# Point mutations in a minibinder against a Lachnospiraceae AMP-binding enzyme

Target, an AMP-binding enzyme from Lachnospiraceae (possibly a single domain): MLRAHNYNEKYYVYIVDRKKDMINRGGEKIWCTDIEDEIQRIPGVKEVAVAGIPDAVYGEVAAAVVVAHPGTRLSREQIQDELKDRVARYKIPQKILFVDEIPKTPGLKVDKKHIRTMFGG

Starting minibinder: MMTLYERMLLVLTAMNDALDALDPDDPAHRARRAAIRRARRGFMRIARRQQELEQREARRRRRRQ

The predicted pose of the binder on its target:
């Protein structure tokens, strides 16, 4: 009884926790959700996903795929410039790709494995 | 019908197009690029505020219906 109700709340919490994937950049922890939330707030951004990708110097770095609002043109420099006042420098994605849609799994979740391959990983 | 926020996104796009027309490595273009980037930064703040306003208005209208 209490377990069934708590199970539903636990299931919801478990889903939210998967959205907080962490990137370990040379020992510095970066929560993907924190970067995604800041990029999402930038005018003209429709959707964003952040993933860790391999890096020869840091082991792992942040990379983003961004969907712009239809008819809107954004640039990597613009996104990085907007982030400079909002997150620590090491959290700013070094690589950003603009795509028509974010890759999804059959369960309609962000496909971070596919995203990593888009950057050569 | 385009909202005001959507019209502001067209302005941002034009600013980015103007920046692309200026070579970032050409010293003769440096001051002009910097001026456009400053204008874009200020306009982005206004666009963000307008987006928030329109989101709040949309939520208010849904609650009244």
């Amino acid at each position: 009884m209490l377990r069934a109700h708590n199970y539903n709340e636990k299931y919801y919490v478990y889903i939210v926790d998967r959205k907080k994937d962490m990137i370990n950049r040379g020992g510095e922890k970066i929560w993907c959700t924190d970067i995604e939330d800041e990029i999402q707030r930038i005018p003209g951004v429709k959707e964003v996903a952040v993933a860790g990708i391999p890096d020869a110097v840091y082991g792992e770095v942040a990379a983003a795929v961004v969907v712009a609002h239809p008819g809107t043109r954004l640039s990597r420099e613009q996104i990085q410039d907007e982030l400079k006042d909002r997150v620590a420098r090491y959290k700013i994605p070094q690589k950003i790709l603009f795509v028509d849609e974010i890759p999804k799994t059959p369960g309609l979740k962000v496909d971070k494995k596919h995203i990593r391959t888009m950057f050569g990983g | 019908m385009m909202t005001l926020y959507e019209r502001m996104l067209l302005v941002l796009t034009a600013m980015n197009d103007a920046l692309d027309a200026l070579d970032p490595d050409d010293p003769a273009h440096r001051a002009r690029r910097a001026a456009i980037r400053r204008a874009r930064r200020g306009f982005m703040r206004i666009a963000r505020r307008q987006q928030e306003l329109e989101q709040r208005e949309a939520r208010r209208r849904r609650r009244r219906q």

All structures and binding effects described here were predicted by computation, not measured.

## Met44→Ser

Met44, in binder helix 2, lay against target Pro43, Gln78 and Glu82. Its replacement with serine ranked higher than the starting design, and this mutant became the reference.

Ser44 formed a hydrogen bond to Glu82, suggesting that a small hydroxyl suited this acidic spot. Other gains may have helped: binder Glu6 met target His69, Leu9 reached target Thr72, and Arg33 formed a salt bridge with target Glu77.

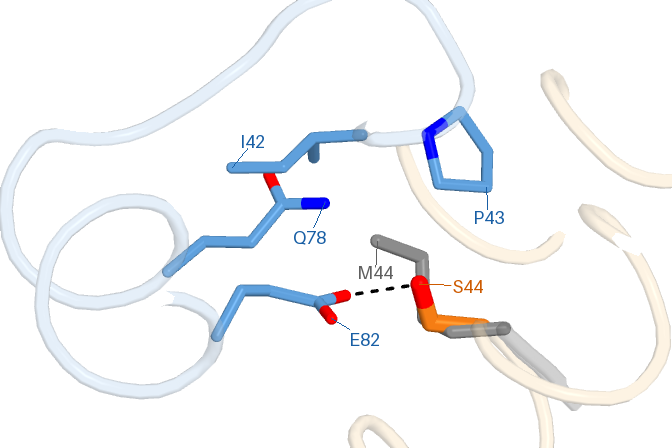
Met44→Ser near target Ile42, Pro43, Gln78 and Glu82, with the old side chain gray, the new one orange and target residues blue. Here and below, any dashes link polar atoms that lie close in one sampled model; the description keeps to bonds found in a majority of the models.

## Arg38→Ala

Alanine replaced Arg38, a helix 2 residue with no consistent target contact. The predicted effect was negative, and the mutation was dropped. Ala38 was likewise free of stable contacts, so the interface did not explain the result.

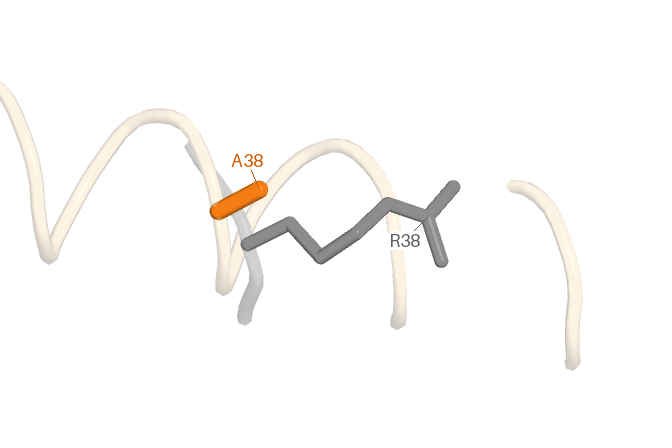
Arg38→Ala, with no target residue near enough to show.

## Asp20→Tyr

Asp20, in binder helix 1, formed a salt bridge with Arg73 in a target loop. Changing it to tyrosine was predicted to be highly damaging, and the reference was kept. The mutant could not be placed reliably on the target, probably because a bulky neutral ring could not replace the charge pairing.

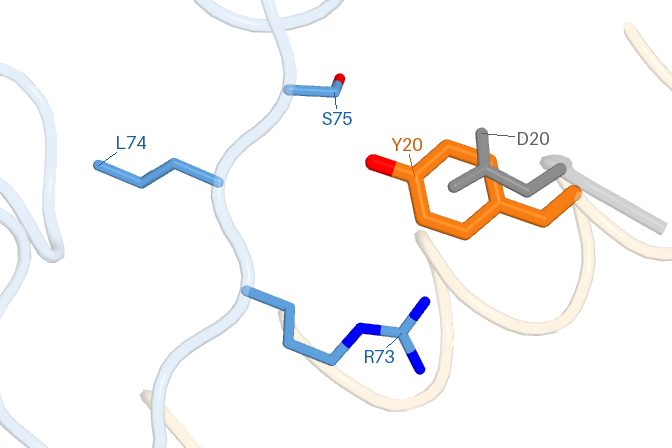
Asp20→Tyr beside target Arg73, Leu74 and Ser75.

## Ala47→Tyr

This mutation put tyrosine in place of Ala47, whose methyl group rested on target Pro43 from helix 2. The mutant ranked far lower and was discarded. Its binding arrangement was uncertain; the ring may have disturbed a close fit against the proline.

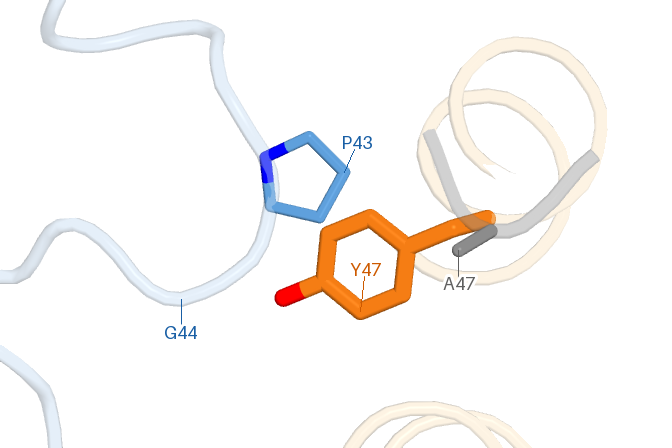
Ala47→Tyr next to target Pro43 and Gly44.

## Tyr5→Asn

Tyr5, early in helix 1, packed against target Pro43 and hydrogen-bonded to the backbone of target Gly44. The asparagine mutant was a much poorer predicted binder and was not retained. No dependable complex emerged, plausibly because asparagine could not reproduce tyrosine's combination of ring packing and hydroxyl placement.

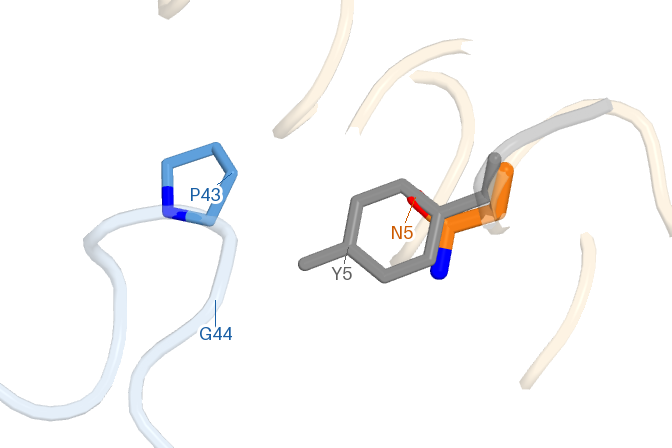
Tyr5→Asn alongside target Pro43 and Gly44.

## Ala47→Ser

Serine was substituted for Ala47, the helix 2 contact with target Pro43. The predicted effect was strongly negative, so alanine stayed. The mutant's position on the target was unresolved. Since serine is small, bulk alone seemed an insufficient explanation at this site; a hydroxyl may have been ill-suited to the nonpolar proline ring.

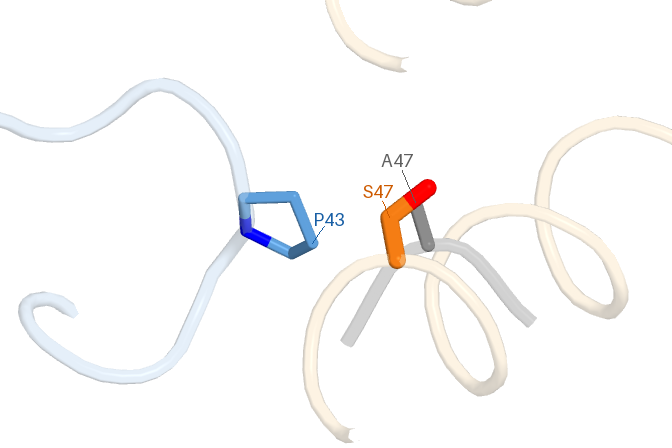
Ala47→Ser facing target Pro43.

## Thr13→Gln

Thr13, in helix 1, packed against target Arg73 and hydrogen-bonded to its backbone. With glutamine here, the design ranked far below the reference and was set aside. It had no well-defined binding mode. The longer side chain presumably could not make a backbone hydrogen bond at threonine's short range.

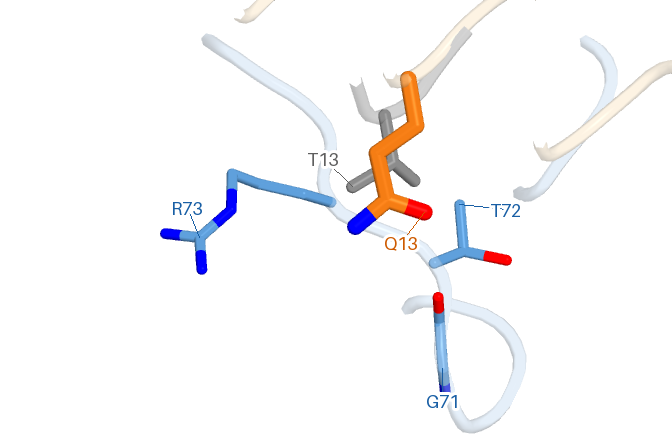
Thr13→Gln near target Gly71, Thr72 and Arg73.

## Ala47→Met

Ala47, which touched target Pro43, was changed to methionine. The mutant was a poorer predicted binder and was not adopted.

Met47 still contacted Pro43, and binder Leu12 joined it, but binder Tyr5 and Leu9 lost their packing on that proline, and Glu6 left target His69. A flexible nonpolar chain thus seemed less disruptive than tyrosine or serine, though it apparently shifted helix 1.

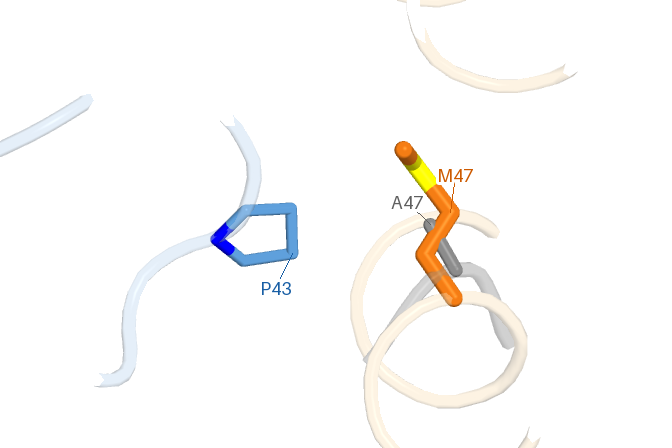
Ala47→Met against target Pro43.

## Leu9→Ala

Leu9, in helix 1, nestled among the target loop residues Pro43, Gly44, His69 and Thr72. Trimming it to alanine was predicted to be severely damaging, and leucine was kept. No trustworthy placement was obtained, consistent with a methyl group being too small to span these loops.

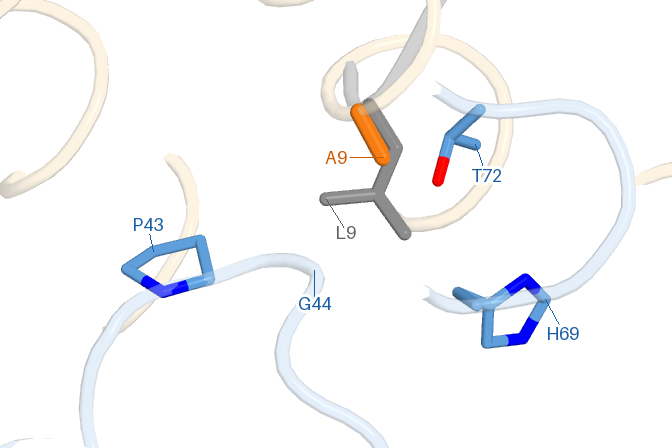
Leu9→Ala overlaid on the reference pose, with target Pro43, Gly44, His69 and Thr72.

## Arg41→Leu

Binder Arg41, in helix 2, only grazed target Asp81 and Asp85. Its mutation to leucine was predicted to be advantageous, and the design carrying Ser44 and Leu41 became the reference.

Leu41 packed against target Glu82. Despite the acidic surroundings, steady packing, perhaps on the glutamate's methylene groups, appeared more useful than a loosely engaged positive charge.

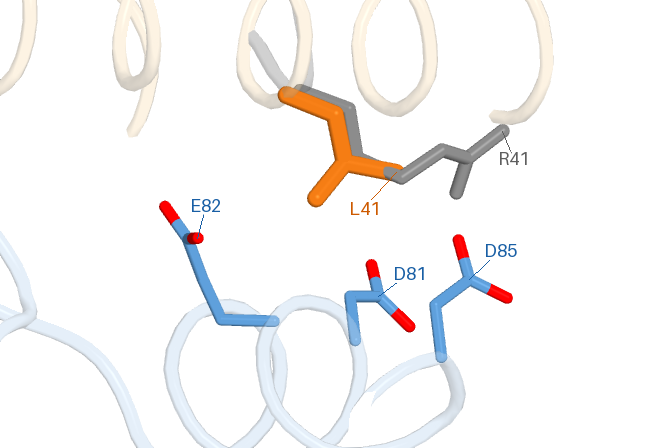
Arg41→Leu beside target Asp81, Glu82 and Asp85.

## Tyr5→Thr

Threonine replaced Tyr5, the helix 1 residue contacting target Pro43 and the Gly44 backbone. This mutant ranked much lower, leaving the reference unchanged. Thr5 made no lasting target contact, and binder Leu9 lost touch with target His69. A hydroxyl without tyrosine's ring and reach was apparently insufficient.

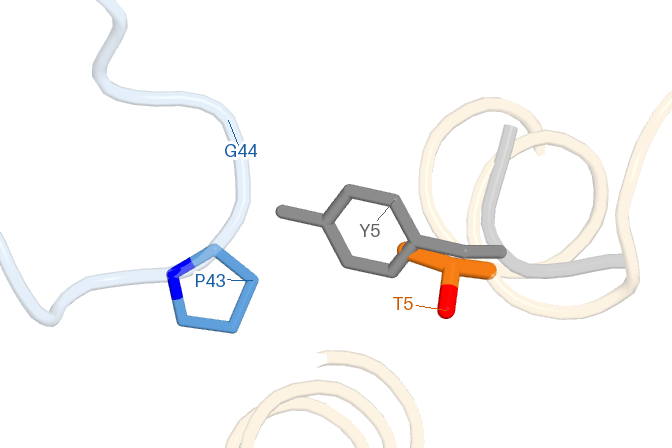
Tyr5→Thr near target Pro43 and Gly44.

## Arg40→Ser

In the reference, Arg40 of helix 2 formed salt bridges with target Glu77 and Asp81, hydrogen-bonded to Ser75 and packed against Gln78. Serine had a large negative predicted effect and was rejected.

Ser40 merely brushed Gln78, probably lacking the length and charge for this acidic patch. Binder Arg37 also lost its salt bridge to Glu77, Leu9 left His69, and Asn16 lost a backbone hydrogen bond to Arg73. New packing by binder Thr13 and Asn16 along target Thr72–Leu74 did not appear to compensate.

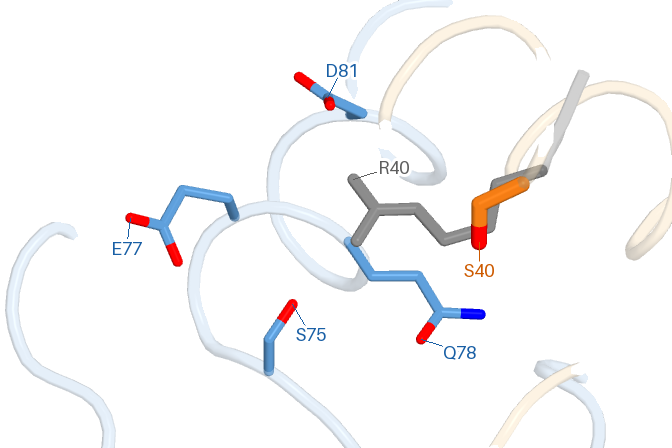
Arg40→Ser among target Ser75, Glu77, Gln78 and Asp81.

## Thr13→Glu

Thr13, which contacted target Arg73 through packing and a hydrogen bond to its backbone, was mutated to glutamate. The result was a far poorer predicted binder and was not carried forward. Although its charge complemented Arg73, the mutant could not be positioned with confidence. As with glutamine, threonine's compact geometry seemed to be what was missing.

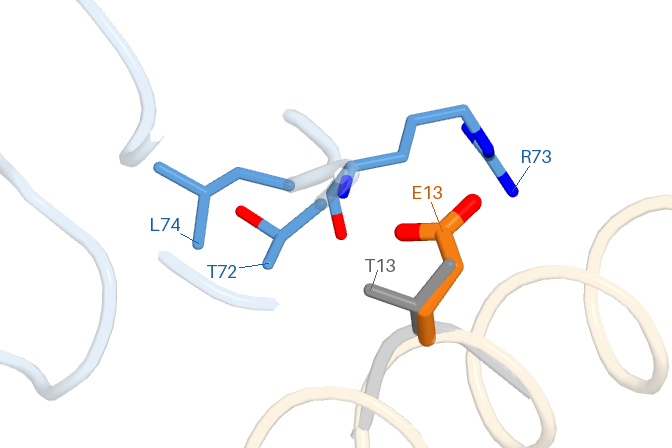
Thr13→Glu superimposed on the reference pose, with target Thr72, Arg73 and Leu74.

## Arg48→Phe

Binder Arg48, in helix 2, packed against target Arg41 and Pro43 while lying near the like charges of target Arg41 and Arg86. Phenylalanine had a positive predicted effect and joined Ser44 and Leu41 in the reference.

Phe48 kept the packing on target Arg41 and Pro43. The neutral ring probably helped by covering that surface without electrostatic repulsion.

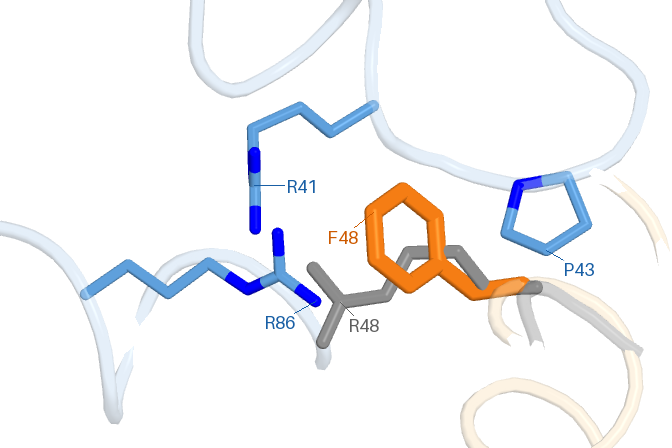
Arg48→Phe next to target Arg41, Pro43 and Arg86.

## Arg33→Trp

Tryptophan was introduced at Arg33, a helix 2 residue that formed a salt bridge with target Glu77. The mutant ranked far lower, and arginine was retained. Trp33 found no stable partner on the target, so the loss of the ion pair was the likely cause.

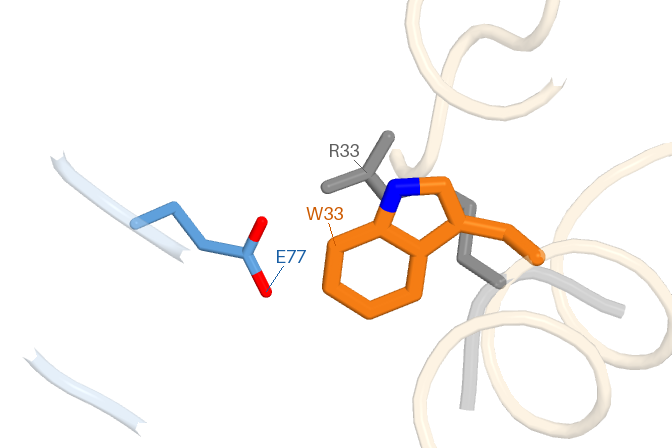
Arg33→Trp near target Glu77.

## Tyr5→Trp

Tyr5, with its packing on target Pro43 and hydrogen bond to the Gly44 backbone, was exchanged for tryptophan. The mutation was predicted to be very damaging and was not kept. The modelled complex was unreliable. Together with the asparagine and threonine mutants, this suggested that neither an aromatic ring nor a hydrogen-bond donor sufficed without tyrosine's geometry.

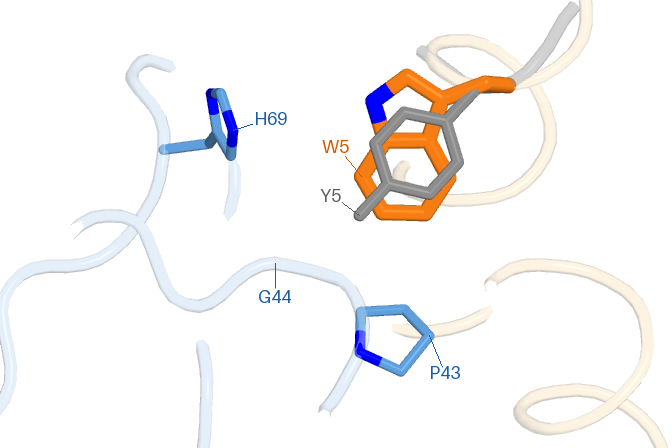
Tyr5→Trp laid onto the reference pose, with target Pro43, Gly44 and His69.

## Final design

The best design combined Arg41→Leu, Met44→Ser and Arg48→Phe. It ranked far higher than the starting minibinder, and its interface was predicted with confidence.

Final sequence: MMTLYERMLLVLTAMNDALDALDPDDPAHRARRAAIRRARLGFSRIAFRQQELEQREARRRRRRQ

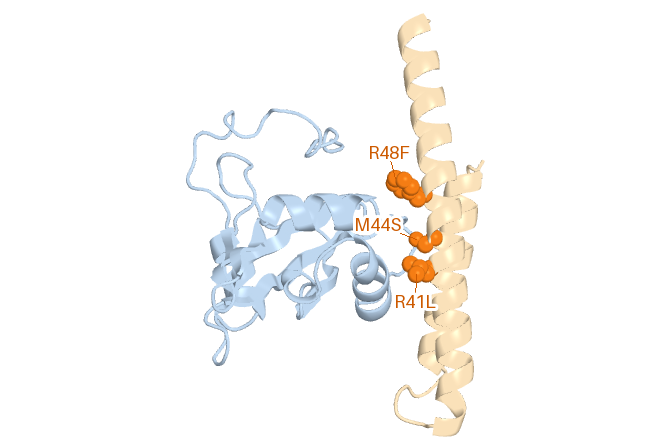
The final complex, with the target pale blue, the binder pale orange and the mutated side chains as orange spheres.

## What the predictions favored

Around target Pro43 and Gly44, the predictions favored precisely fitted, largely nonpolar binder residues: Tyr5 with its hydrogen bond, Leu9 extending to target His69, and a small Ala47. Neutral Phe48 was preferred to arginine beside target Arg41 and Arg86.

At target Arg73, they favored a short hydrogen-bonding Thr13 and an acidic Asp20. Binder Asn16 and Asp17 also engaged this arginine but were not varied.

Along the target's acidic helix, long cationic side chains were favored where they formed salt bridges: binder Arg33 to Glu77, and Arg40 to Glu77 and Asp81. Binder Arg37 and Arg45, both untested, added bridges to Glu77/Asp81 and Asp85, respectively. Target Glu82 was better served by packing from Leu41 and a hydrogen bond from Ser44.

The predictions argued against removing established salt bridges, facing the target's arginines with positive charge at binder position 48, lengthening Thr13, shortening Leu9, or altering the fit of Tyr5 and Ala47. Binder Arg38 was also worth keeping, for reasons its contacts did not reveal.